Side-chain swaps in a minibinder against a chemoreceptor zinc-binding domain

The target is a chemoreceptor zinc-binding domain-containing protein from Geobacteraceae.

Target sequence: MKQEINNAISEHALYKFRLNDVIQKGKLENPKGPCTETDCEFGKWFFGTEVSSRHRSSGFYKQVKQLHSDFHRIACQVAGLAAKGEKEEAQKMMEHEGEFNQVSNQLMETLIRWRNNV

Starting minibinder: SNREKEKIEAAIKRLLSEELPGVKRRIAATKSEEERQVKIELIRAYYNAVVVFAKENGLLESNFKELKEQIDAL

All structures and binding outcomes here are computed, not measured in a lab.

The binder's V38, on helix 2, rests against the target's E109, I112 and R113. Does V38T make a better or a worse predicted binder? Neither; it stays comparable. The more polar threonine keeps only the E109 contact, so the others seem to matter little. The starting design remains the incumbent, the best so far and the base for the next swap.

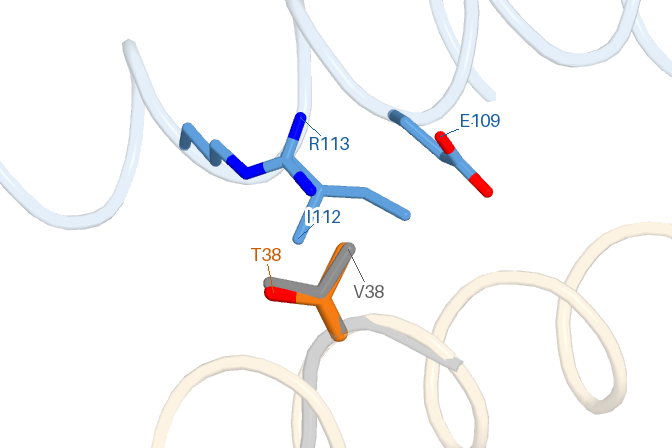
V38T beside target E109, I112 and R113, with the old side chain in gray, the new one in orange and target residues in blue. In every panel, a dashed line is a polar contact in that particular model; the text goes by what most predictions agree on, which may be fewer bonds.

Binder L42 lies against target N105, M108 and E109. Would an L42M design beat the incumbent? Probably not; they are predicted to be even. Methionine keeps those neighbors and also reaches target I112, suggesting that one greasy side chain can stand in for another here.

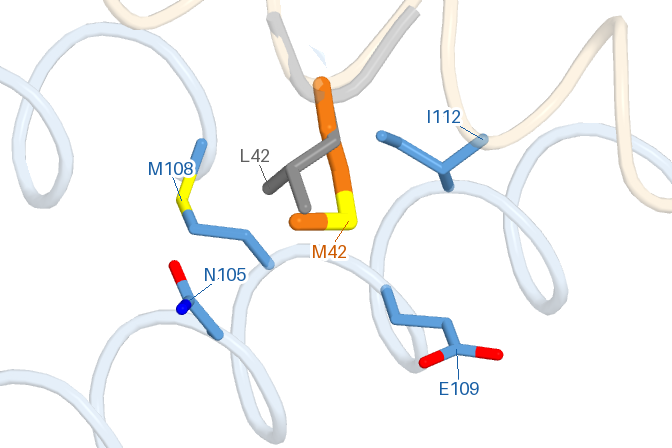
L42M with target N105, M108, E109 and I112.

On helix 1, binder K7 only grazes target Q24. If the budget covers only predicted improvements, does K7I qualify? It does; computed binding goes up, and this design becomes the incumbent. The isoleucine has no lasting target contact, but binder I12 and L15 now meet target F17, and L15 also meets N20. Binder Y46 loses its hydrogen bond to the backbone of target N105. The benefit looks indirect, perhaps a change in how helix 1 settles.

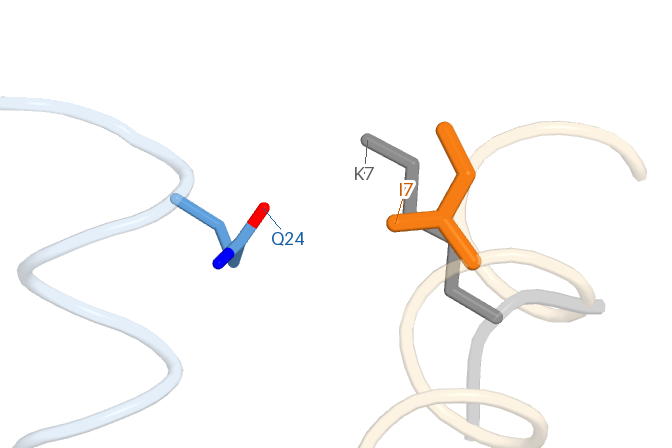
K7I near target Q24.

Binder E56, on helix 2, forms a salt bridge with target R18. Does E56L gain or lose predicted affinity? It loses affinity in the model. Leucine cannot pair with the arginine and finds no other partner, which probably explains the drop. Helix 1 contacts change too: binder A11 replaces I12 against target F17, and binder L15 leaves target N20.

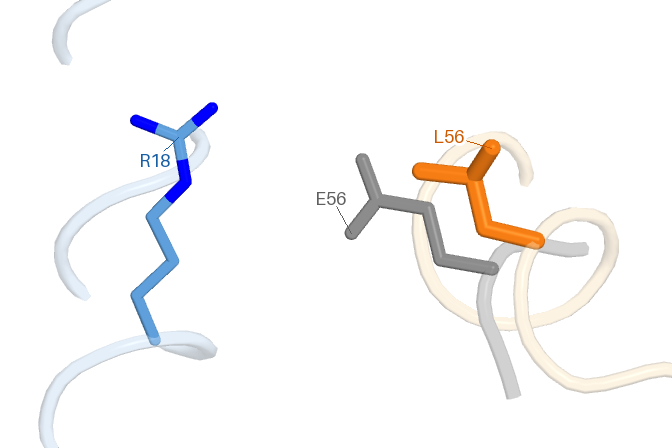
E56L with target R18.

Binder E41 touches target I112 and makes a salt bridge with R115. Is the E41M design expected to bind more or less tightly? Neither; it is on a par with the incumbent. Methionine keeps the I112 contact and gives up the bridge, so this charge pair appears dispensable.

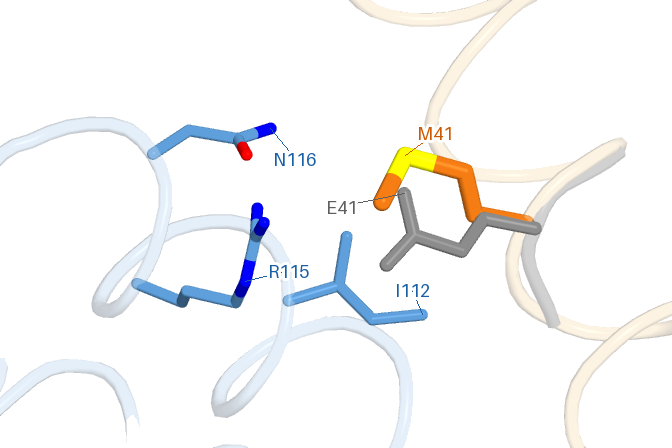
E41M with target I112, R115 and N116.

Early in helix 2, binder E34 brushes target N117, while binder E35 leans on target R113 and forms a salt bridge with it. If E34Q and E35L were built together, would they beat the incumbent? Probably not; the prediction is a tie. Neither new residue holds on to the target, and binder K39 no longer sits near the similarly charged R113. Losing an attraction and a repulsion together may even out.

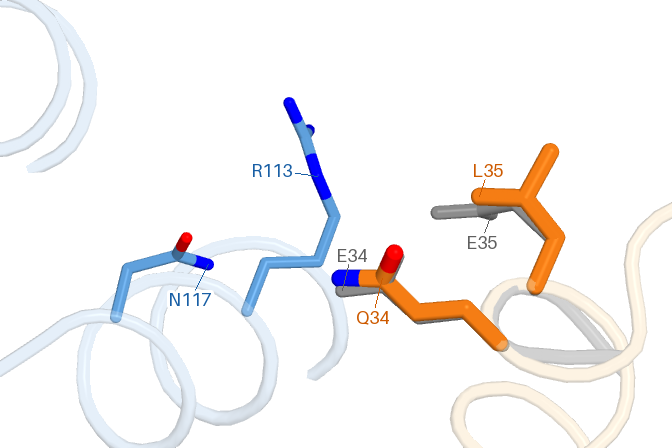
E34Q and E35L with target R113 and N117.

Binder V50, on helix 2, presses against target F17. Does V50G qualify as an improvement? It qualifies; predicted binding rises, and the incumbent now carries K7I and V50G. Glycine hardly reaches F17, but binder R14 gains a hydrogen bond to target N20, and binder L15 meets target K16. Binder Y46 leaves F17 and regains its bond to the backbone of target N105. Glycine usually destabilizes a helix, but the space it frees may let the surrounding residues fit better.

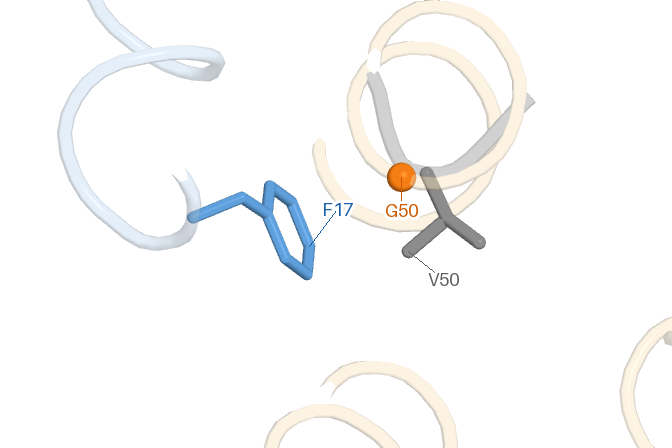
V50G with target F17.

Binder Y46 sits against target A13 and K16 and hydrogen-bonds to S104 and N105, including the latter's backbone. Does Y46F gain or lose computed affinity? Neither; affinity is predicted to hold. The ring still meets A13 and K16, while the hydrogen bonds go with the hydroxyl. They may be worth little more than the bonds to water they replace.

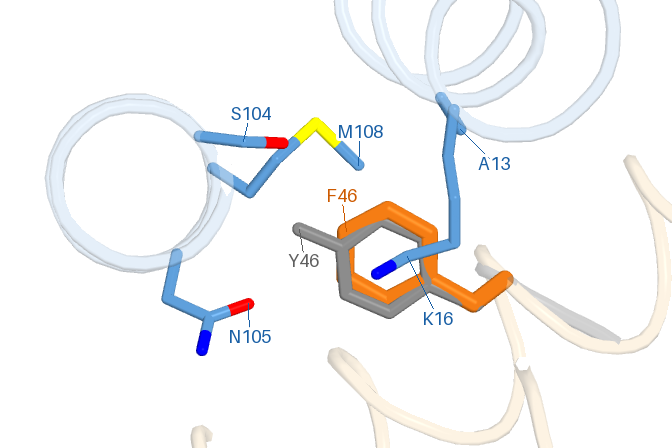
Y46F with target A13, K16, S104, N105 and M108.

Binder L42 still lies against target N105, M108 and E109. Does the bulkier L42F make a better or a worse binder in the model? Neither; it stays comparable. Phenylalanine keeps the same neighbors, so the site seems to have room for a ring without rewarding it. Binder E19 gains a hydrogen bond to target N105, while binder Y46 loses its bond to that residue's backbone and meets target M108.

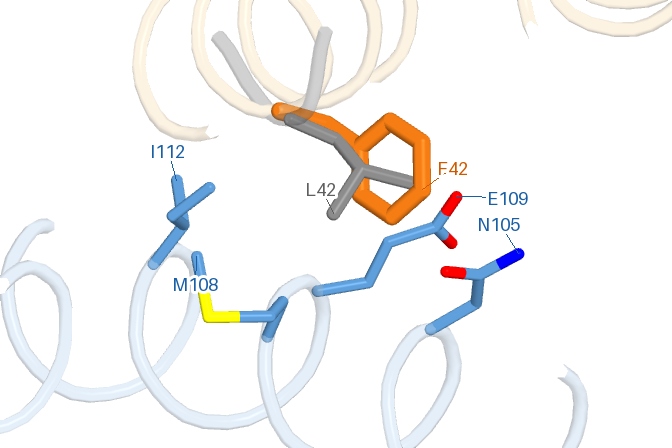
L42F with target N105, M108, E109 and I112.

Y46L removes the binder ring that touches target A13 and K16, along with the hydroxyl that bonds to S104 and N105. Would this design outdo the incumbent? Probably not; they are computed to be level. Leucine rests on target M108 instead, and binder E19 picks up a hydrogen bond to N105. These new contacts may offset the losses.

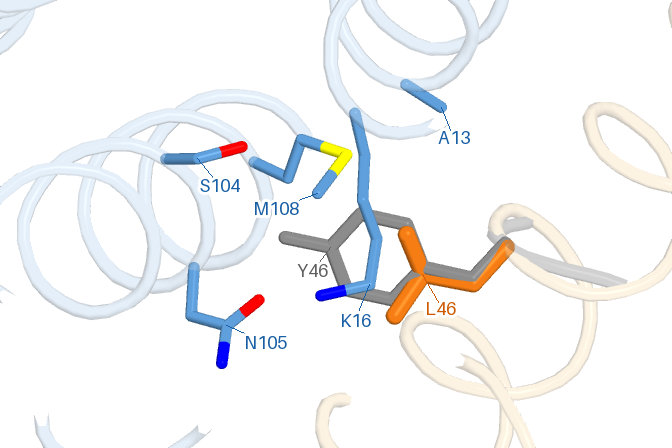
Y46L with target A13, K16, S104, N105 and M108.

On helix 1, binder E19 forms a salt bridge with target K16 and hydrogen bonds with H96 and N101. Does E19A earn a place in a budget reserved for gains? It doesn't; predicted binding is flat. Alanine makes no stable target contact, which suggests that this polar network adds little overall.

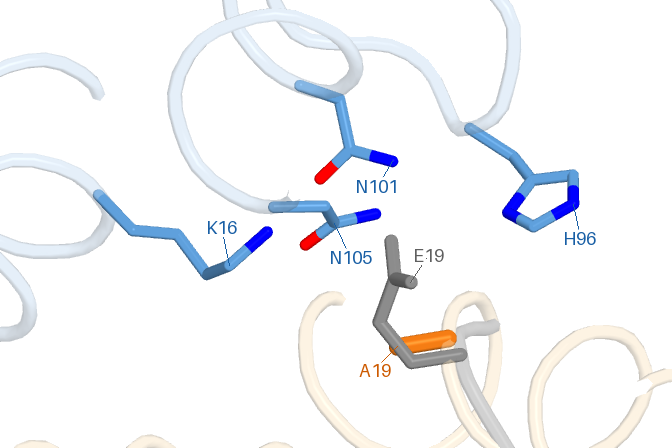
E19A with target K16, H96, N101 and N105.

Binder I7 has no lasting contact with the target, and binder K39, on helix 2, puts its positive charge near target R113. Does a design with I7K and K39L gain or lose predicted affinity? It gains affinity in the model and becomes the incumbent, keeping V50G and undoing K7I.

The restored K7 has no steady partner, and L39 just skims target E109. Binder E35 loses its bridge to R113, which binder R26 now approaches. Removing the lysine's repulsion may help, though R26 brings a like charge of its own. The contacts do not settle the cause, and neither swap can take the credit alone.

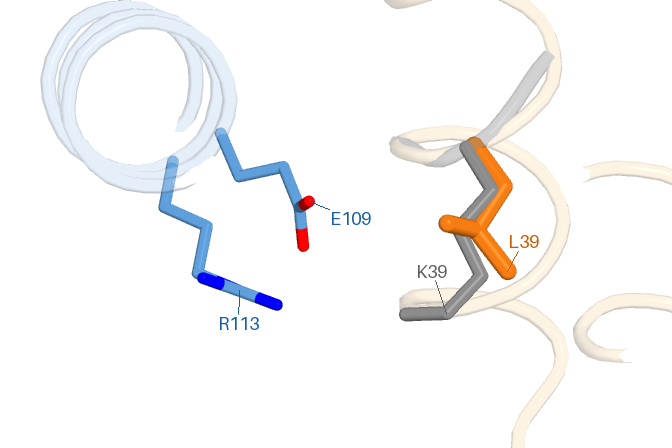
K39L with target E109 and R113.

Binder A45, on helix 2, lightly touches target I9, A13 and M108. Does A45G turn the incumbent into a stronger or a weaker predicted binder? Neither; the design remains comparable. Glycine keeps faint contact with A13 and M108, so the alanine's methyl group apparently contributes little.

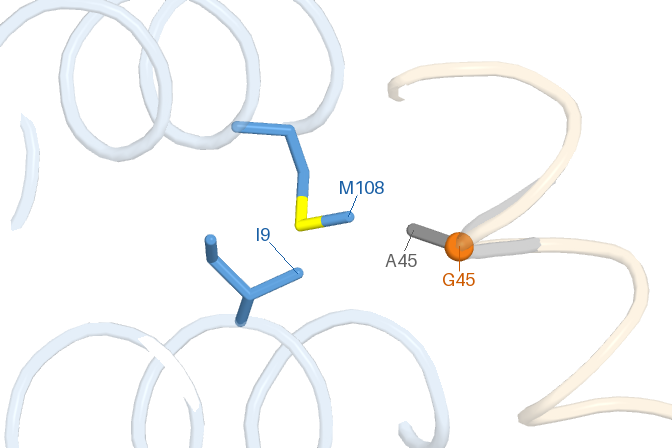
A45G with target I9 and M108.

Binder V52 rests on target L14. If V52D were built, would it beat the incumbent? Probably not; the two are predicted to be even. Aspartate drops the L14 contact, and its charge may be tolerated because it can face water at the edge of the interface.

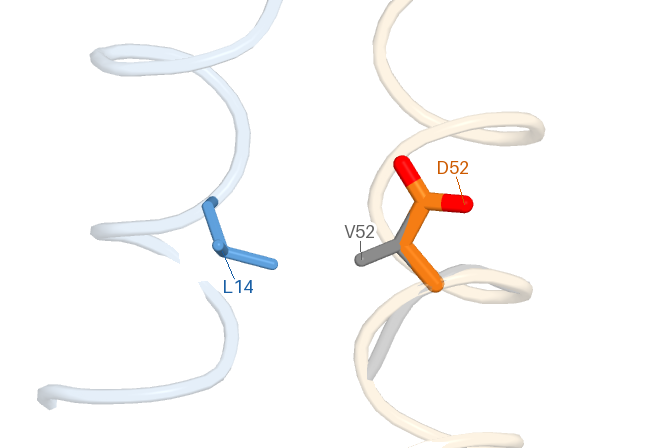
V52D with target L14.

A45I enlarges the binder alanine that grazes target I9, A13 and M108. Does this swap qualify as a gain? It doesn't; computed binding is flat. Isoleucine settles against target I9 and I112. Binder E34 forms a salt bridge with target R113, and binder R26 is no longer close to that charge. These contacts look favorable and leave the tie unexplained.

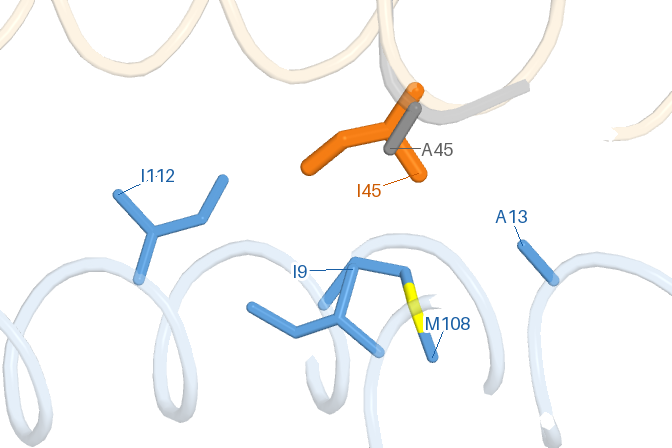
A45I with target I9, A13, M108 and I112.

Binder E4, on helix 1, pairs with target K25, while binder E41 touches target I112 and pairs with R115. Do E4R and E41D together gain or lose modelled affinity? Neither; predicted affinity is conserved. D41 keeps the contacts of the longer glutamate. R4 forms a bridge to target D21 but lies against the positive K25, so attraction and repulsion may cancel.

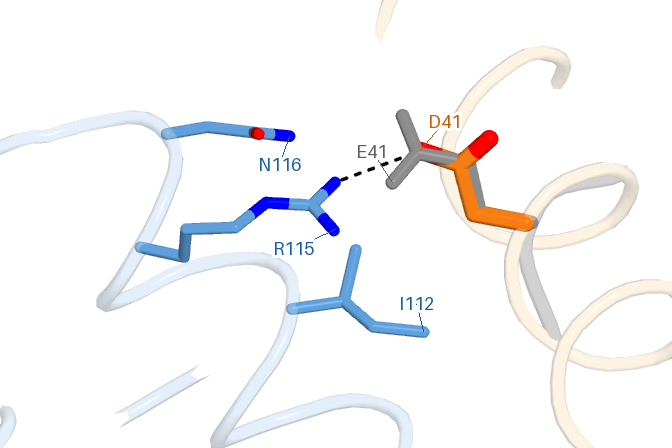
E41D with target I112, R115 and N116.

Binder R26, on helix 1, forms a salt bridge with target E109 near the positive R113, and binder G50 scarcely reaches target F17. Do R26H and G50Y make a better or a worse predicted binder? A far worse one. H26 has no lasting target contact, and Y50 presses on F17. Binder I12, R14 and L15 lose their contacts with target F17, N20 and K16, respectively. The tyrosine may crowd out helix 1, which would fit the gain from V50G, but the lost salt bridge could share the blame.

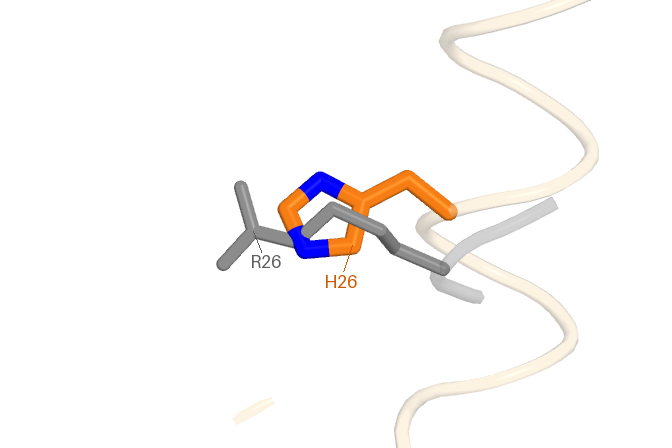
R26H, with the old binder laid onto the new pose.

The best design in this ranked series is the one produced by I7K and K39L. It differs from the start only by K39L and V50G, and it is predicted to bind far better, with a confidently modelled interface.

Final sequence: SNREKEKIEAAIKRLLSEELPGVKRRIAATKSEEERQVLIELIRAYYNAGVVFAKENGLLESNFKELKEQIDAL

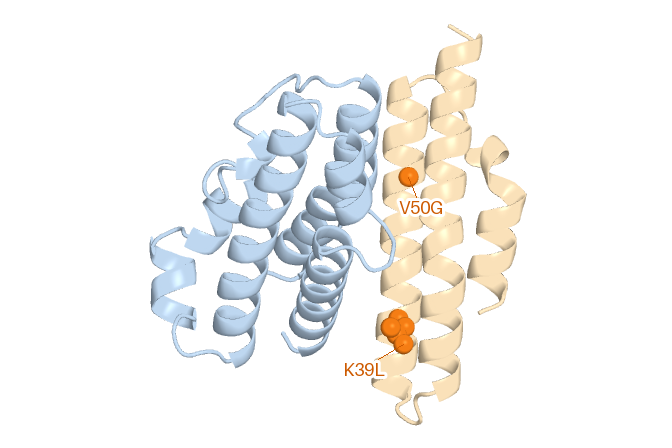
The final complex, with the target in pale blue, the binder in pale orange and the changes from the start, K39L and V50G, marked as orange spheres.

The predictions favor a binder that brings helices 1 and 2 together around target F17. Hydrophobic binder residues I12, L15, L16, A49 and F53 surround that ring, although none is swapped here to test its worth. Position 50 does best with glycine, which beats valine, while the design combining tyrosine there with R26H fares far worse. An acidic residue at binder position 56, facing target R18, is favored over leucine.

Binder V38, E41, L42 and Y46 cover the target helix from S104 to R115, and the predictions are more forgiving there. Position 42 accepts leucine, methionine or phenylalanine, and position 46 accepts tyrosine, phenylalanine or leucine, so a sizable, mostly nonpolar side chain seems enough. Binder positions 19, 38, 41, 45 and 52 tolerate every swap tried. Leucine at 39 is favored in combination with lysine at 7.

The changes to avoid, on these predictions, are adding bulk at binder position 50 and removing the charge that pairs with target R18. It is also prudent to keep binder R26, whose bridge to target E109 is never tested alone.